Fitting a minibinder to a phospholipid-binding protein

How does a helical binder grip a surface made mostly of loops? On this target, a PBP family phospholipid-binding protein from Actinomycetes, the site mixes prolines and other nonpolar residues with positively charged arginines and lysines. A binder has to cover the greasy parts without stranding charges or backbone groups away from water.

The target sequence is: MTERADAPKNRRRGDAALAWNSPNLAGPETLSLSSSDFDHEGIIPLVHASTRVGGEDVSPALTWSSVPTGTAQLLLVVEDPDAPTPLPFIHCVALLDASATSLAQGALDAGNPAAGVRVLRAGIGSGYFGPAPPKSHGAHRYVFQLFALADPLTEGPRGPALENAKPRDVLASAGGVLARARYDGFYERSA

The starting minibinder, 64 residues long, is: MMSEAELRLLRLFLSAKRKVEEAKRKGEKLSEDEIAYAWFIIGAFAASNDIDFTEEDFDEYVRN

Folding the sequences together gives this model.
Amino acid sequence: MTERADAPKNRRRGDAALAWNSPNLAGPETLSLSSSDFDHEGIIPLVHASTRVGGEDVSPALTWSSVPTGTAQLLLVVEDPDAPTPLPFIHCVALLDASATSLAQGALDAGNPAAGVRVLRAGIGSGYFGPAPPKSHGAHRYVFQLFALADPLTEGPRGPALENAKPRDVLASAGGVLARARYDGFYERSA
Amino acid sequence: MMSEAELRLLRLFLSAKRKVEEAKRKGEKLSEDEIAYAWFIIGAFAASNDIDFTEEDFDEYVRN
Repeated sequence: MTERADAPKNRRRGDAALAWNSPNLAGPETLSLSSSDFDHEGIIPLVHASTRVGGEDVSPALTWSSVPTGTAQLLLVVEDPDAPTPLPFIHCVALLDASATSLAQGALDAGNPAAGVRVLRAGIGSGYFGPAPPKSHGAHRYVFQLFALADPLTEGPRGPALENAKPRDVLASAGGVLARARYDGFYERSA
Repeated sequence: MMSEAELRLLRLFLSAKRKVEEAKRKGEKLSEDEIAYAWFIIGAFAASNDIDFTEEDFDEYVRN
């Protein structure tokens, strides 16, 4: 089945395994998160898609507000729950200073991250990996998730540095979520 | 011990690898969509096993 189904029913596939739905990342949905580059549930521009599909792998601009007092660190996660992988594909994991209120375009670049940004491993590589859905799949959802953490993430006593850790291990180690938000975009290959 | 998700990714990897190898054996080119999918699966498999396998390594593999 190649056509998009009705949004609520078809969009639940893969959603259960998103970071958003992990018990350790539960918390009040009191952050405000948006992008100047695309509307919530809107189309992500080509420049933010993977170079393999004709994009530039430039991370979109993000803006947020209402970070609670007591926040030590922000955790950003970008996932594709529609990916043809057994679990949602992780397009980015990054740690941000609690005082930050925005990211400019390209801030999540592995080779040259913006000041105050620590890019971690994604499902492939590190930093932001742009959308690359197969043409046969139609549109995929890309879920930008921001979590305000009471304590900064640290590597385990004998674990790798965070920059070398598997992304799902990093996400599983997080907790103390004081606030969170998500912002969804879609990307579909043109014919 | 591999989880169910790890076993499913392994199966996708073997299928993607087989498709690339068959195309090379037949002297046929994969479509852009097939190459993008193969990189996505093979790259994800390599990363999940801490294997250093870059997009450049993949492009060379497809070519040779």

Every structure and binding effect here comes from computer prediction, not from experiment. Each mutant is compared with the parent sequence, meaning the best design up to that point.

What does Y37M do? In the starting binder, Tyr37 sits on the second helix and rests against the target's Pro84.

Result: The mutant comes out ahead in the prediction and becomes the parent sequence. Met37 touches both Pro84 and Pro134 of the target, perhaps because a flexible chain fits between the prolines more easily than a rigid ring. Binder Leu12 also reaches target Pro86, and binder Asp33 gains a hydrogen bond to the backbone of target Ser136.

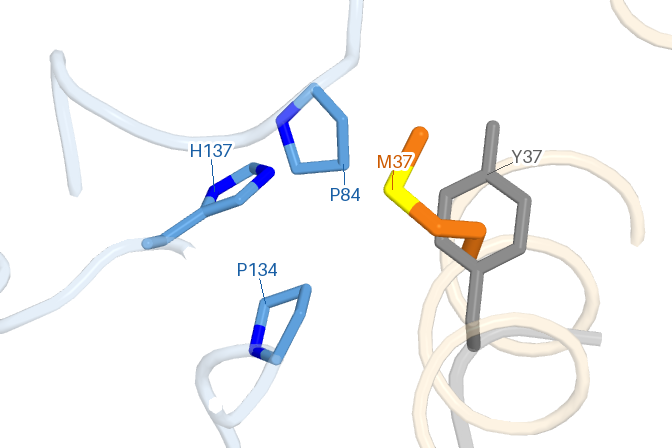
Y37M, with the old side chain in gray, the new one in orange, and target Pro84, Pro134 and His137 in blue. Dashes in these pictures mark polar contacts in a single prediction; the text follows the consensus of the predictions, so the two can differ.

How does A47G fare? Farther along the second helix, Ala47 forms a backbone hydrogen bond with the target's Arg121.

Result: Predicted binding is about the same, and the parent keeps alanine. Glycine makes the same hydrogen bond, which needs no side chain at this position.

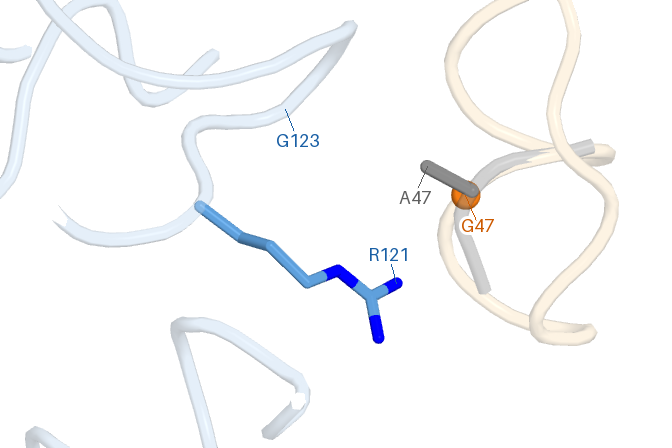
A47G beside target Arg121 and Gly123.

What happens with D33Y? Asp33, early in the second helix, lies against target Pro134, Lys135 and Ser136, with hydrogen bonds to the backbone of the last two and to the serine side chain.

Result: Predicted binding is far weaker, so Asp33 stays. The mutant cannot be placed reliably on the target, leaving its contacts unknown. A bulky, neutral ring probably cannot replace a small carboxylate against this loop.

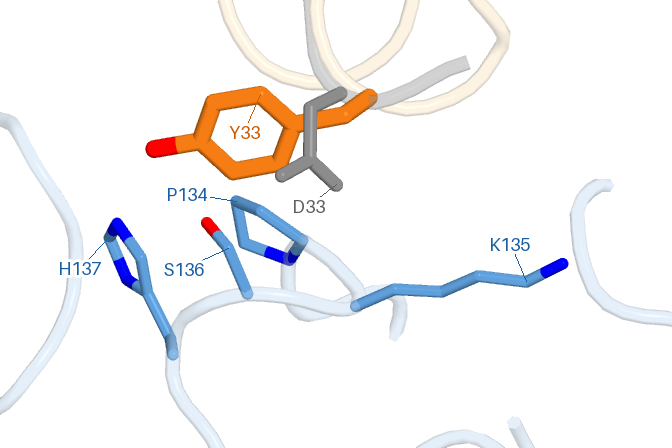
D33Y laid onto the parent's pose, near target Pro134, Lys135, Ser136 and His137.

What about adding a side chain with G43M? Gly43, on the second helix, only grazes the target's Gly123 and Ile124.

Result: The mutation is predicted to boost binding and is carried forward. Met43 settles against target Ile124, while binder Trp39 gains contact with target Phe129 and binder Phe40 with target Pro134. Methionine likely fills a nonpolar gap, and it also favors a helix more than glycine does.

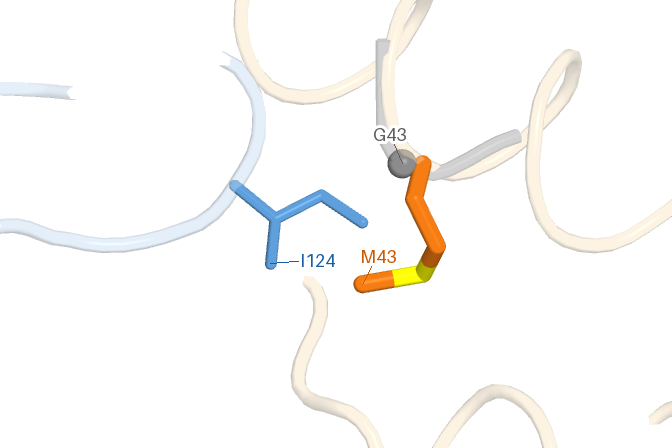
G43M next to target Ile124.

How does the third helix take D59P? The binder's Asp59 forms a salt bridge there with target Arg52.

Result: This mutant falls far behind in the prediction and is dropped. Pro59 has no consistent contact with the target. Binder Phe40 loses target Ala83, although binder Ala44 gains target Phe89. The lost charge pair and proline's tendency to disrupt helices may both contribute.

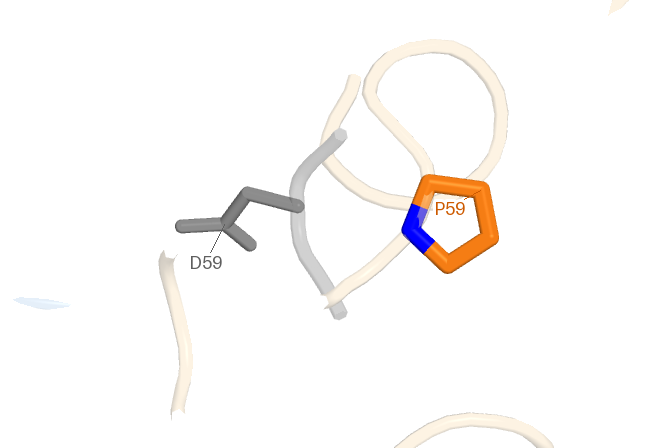
D59P, with the old binder laid onto the new pose and no target residue near enough to draw.

Does R8I change anything? Arg8, on the binder's first helix, leans on target Pro86.

Result: The two designs come out about level in the prediction, and Arg8 remains. Ile8 still touches Pro86, though binder Leu12 no longer does. The hydrocarbon part of either side chain seems adequate beside this proline.

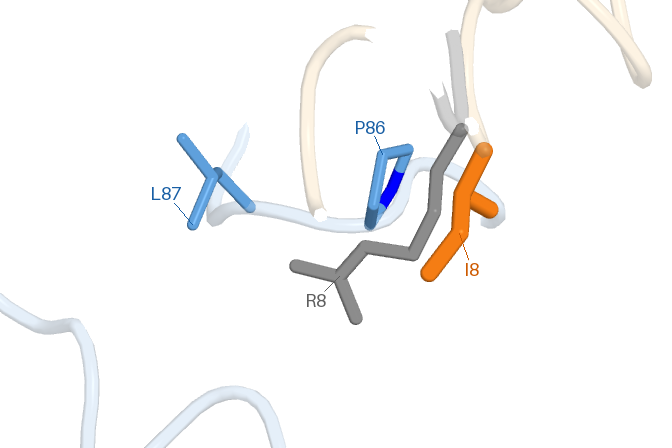
R8I near target Pro86 and Leu87.

What follows from introducing a charge with M37D? In the current parent, Met37 lies against target Pro84 and His137.

Result: Predicted binding is stronger, and Asp37 joins Met43 in the parent sequence. The aspartate touches target Pro134, accepts a hydrogen bond from the backbone of Lys135 and forms a salt bridge with Arg189. These polar partners probably explain the gain.

The binder also shifts as a whole. Its Ala5 and Glu6 now meet target Pro86, and its Leu9 moves from that proline to Pro84. Binder Ala5 leaves target Leu87, and binder Arg8 leaves target Pro86.

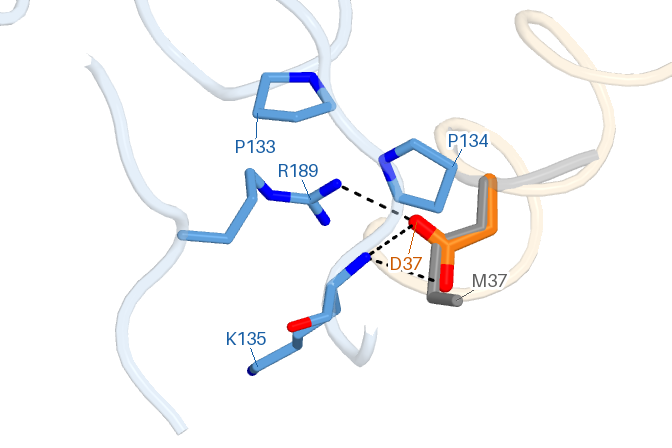
M37D, with the old binder laid onto the new pose, beside target Pro133, Pro134, Lys135 and Arg189.

What is the effect of W39M? The binder's Trp39, on the second helix, spans target Arg52, Ile124 and Ala132.

Result: Predicted binding hardly moves, so tryptophan is retained. Met39 touches target Arg52 and Phe129. Binder Asp50 gains contact with target Lys166 and binder Glu55 with target Ile124, while binder Ala47 loses target Phe89. A sizable nonpolar chain appears to serve here with or without a ring.

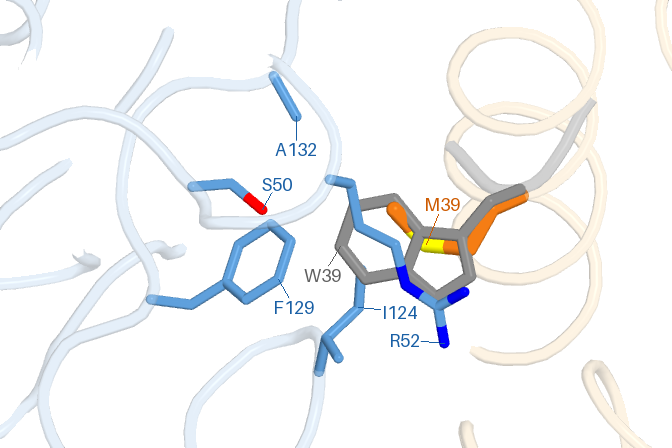
W39M among target Ser50, Arg52, Ile124, Phe129 and Ala132.

How does M43W compare with its parent? The binder's Met43 sits against target Ile124.

Result: The mutation is predicted to diminish binding greatly, and Met43 stays. Trp43 still touches Ile124, but binder Leu9 loses target Pro84 and binder Ala36 loses target Arg52. Binder Phe40 gains target Ala132, and binder Arg8 approaches the like charge of target Arg13. The large, rigid ring may keep the rest of the interface from seating properly.

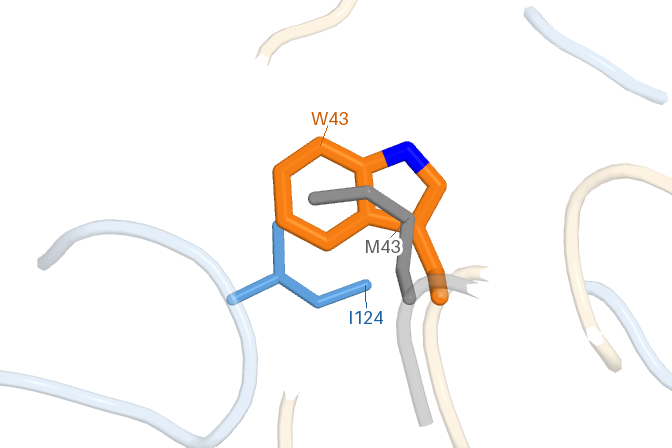
M43W beside target Ile124.

What does A5F do near the start of the first helix? The binder's Ala5 contacts target Pro86.

Result: The prediction is essentially a tie, and the parent is unchanged. Phe5 touches the same proline, so the extra ring seems to find little more to hold.

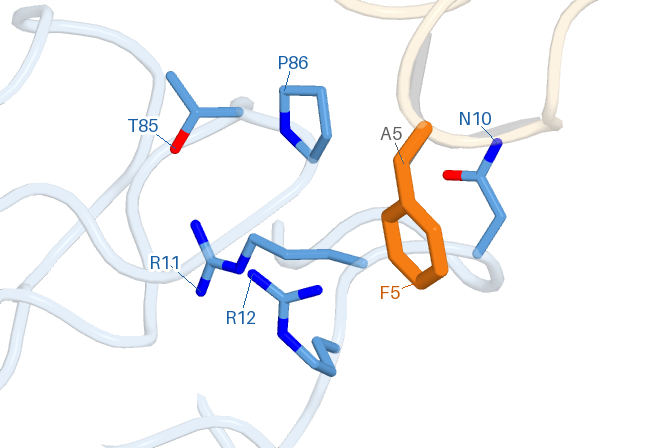
A5F near target Asn10, Arg11, Arg12, Thr85 and Pro86.

And D37V? The binder's Asp37 engages target Pro134, the Lys135 backbone and Arg189.

Result: Predicted binding is much weaker, and the mutant is set aside. Val37 keeps the Pro134 contact but makes neither the hydrogen bond nor the salt bridge, which is the likely cost. Binder Leu9, Ile41 and Ala47 also lose contacts, while binder Phe40 and Glu55 gain them.

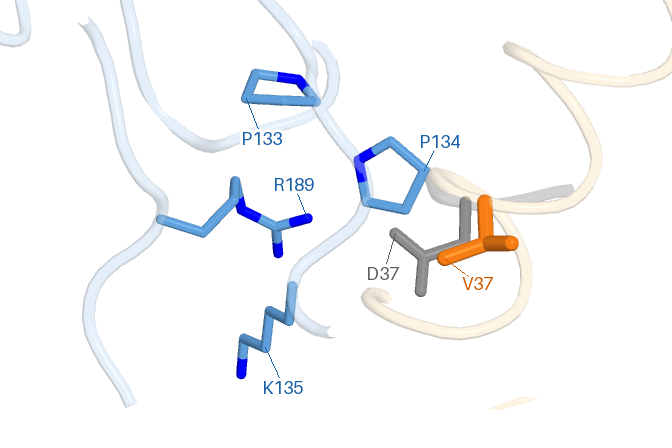
D37V with target Pro133, Pro134, Lys135 and Arg189.

What if R8G removes a side chain from the first helix? In the present pose, binder Arg8 lies near another positive charge, target Arg11.

Result: There is no real change in predicted binding, and Arg8 is kept. Gly8 makes no lasting target contact, and binder Leu9 loses target Pro84. Either the repulsion matters little, or relieving it is offset by a floppier helix.

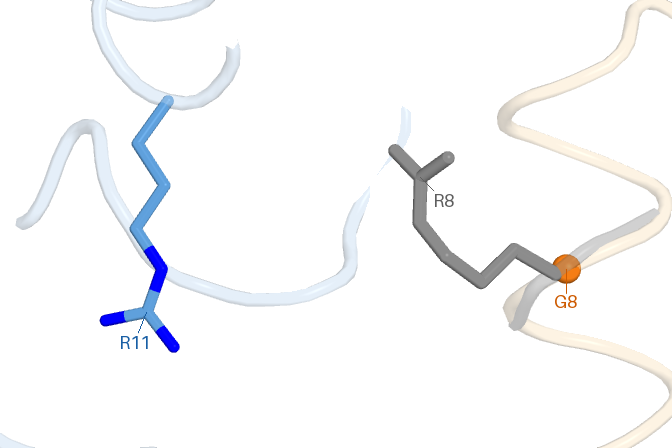
R8G near target Arg11.

How does A36E turn out? Ala36, on the binder's second helix, sits against target Arg52.

Result: The mutant comes out behind in the prediction and is not kept. Glu36 holds the Arg52 contact and adds a salt bridge to it. Binder Asp37 also gains hydrogen bonds to target Ser136, and binder Phe40 reaches target Ala132. However, binder Leu9 and Ala47 lose target Pro84 and Phe89, respectively. The contacts alone do not explain the result, though a longer side chain may crowd this spot.

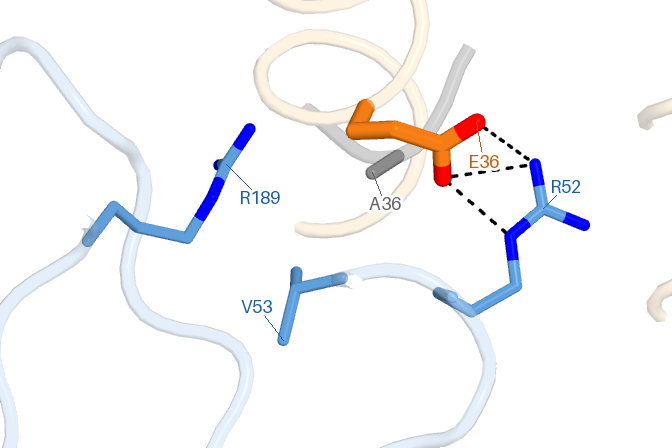
A36E beside target Arg52, Val53 and Arg189.

What about a branched side chain, with A5I? The parent's Ala5 touches target Pro86.

Result: Predicted binding stays about where it was, so alanine remains. Ile5 spreads across target Pro84, Thr85 and Pro86, and binder Glu55 reaches target Ile124. As with phenylalanine, added bulk here seems to contribute little.

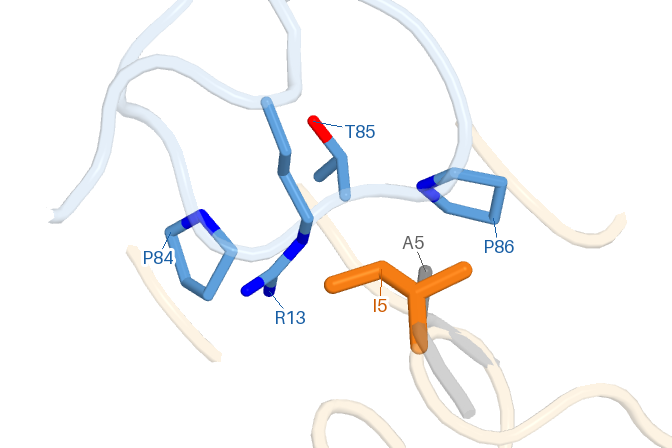
A5I near target Arg13, Pro84, Thr85 and Pro86.

How does D37L fare? Leucine is a nonpolar near match in shape for the binder's Asp37, whose target partners are Pro134, the Lys135 backbone and Arg189.

Result: The mutation is predicted to diminish binding, and Asp37 stays. Leu37 touches target Pro84 instead. The pose shifts, returning binder Ala5 to target Leu87 and binder Arg8 and Leu9 to target Pro86, as with Met37. This suggests that aspartate's advantage comes from its carboxylate more than its shape.

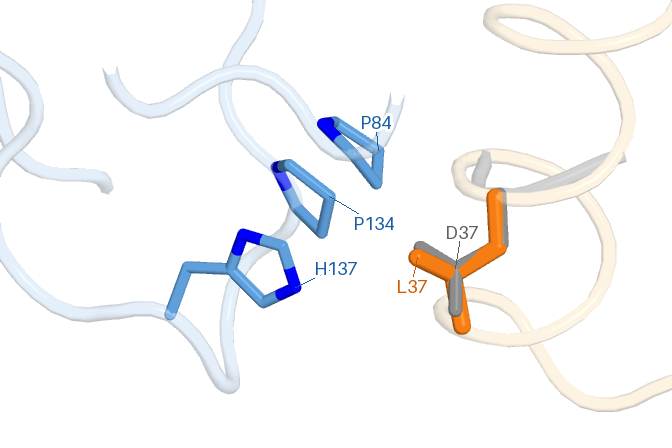
D37L, with the old binder laid onto the new pose, near target Pro84, Pro134 and His137.

The best design in the series is Y37D+G43M relative to the start. It comes out far ahead of the starting binder in the prediction, and its interface is modelled with confidence.

Its sequence is: MMSEAELRLLRLFLSAKRKVEEAKRKGEKLSEDEIADAWFIIMAFAASNDIDFTEEDFDEYVRN

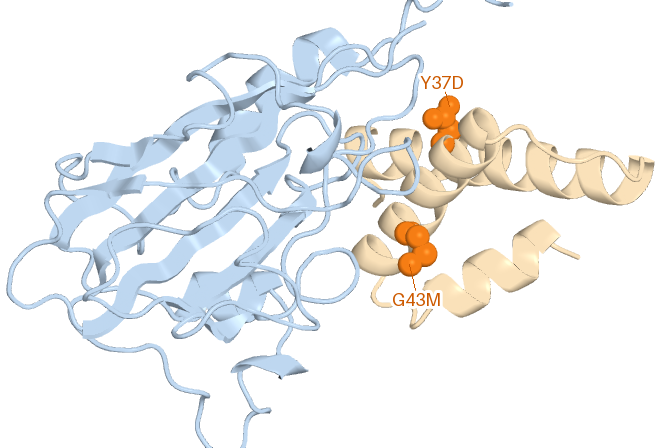
The final complex, with the target in pale blue, the binder in pale orange, and the changed side chains, Asp37 and Met43, as orange spheres.

The predictions favor a binder whose second helix pairs acidic anchors with a nonpolar face. Aspartates at binder positions 33 and 37 engage the target's Lys135 loop and Arg189. Methionine at 43 covers target Ile124 and is preferred to both glycine and tryptophan, while position 39 accepts tryptophan or methionine. Binder Phe40, never varied here, lies against target Ala83, Phe89 and Pro134. On the third helix, Glu55 and Asp59 pair with target Arg52.

Binder positions 5, 8 and 47 tolerate the substitutions tried but gain nothing from them. The predictions argue against tyrosine at 33, nonpolar residues at 37, a bulky ring at 43 and proline at 59. They also favor a small alanine at 36 over glutamate, even though glutamate offers another salt bridge.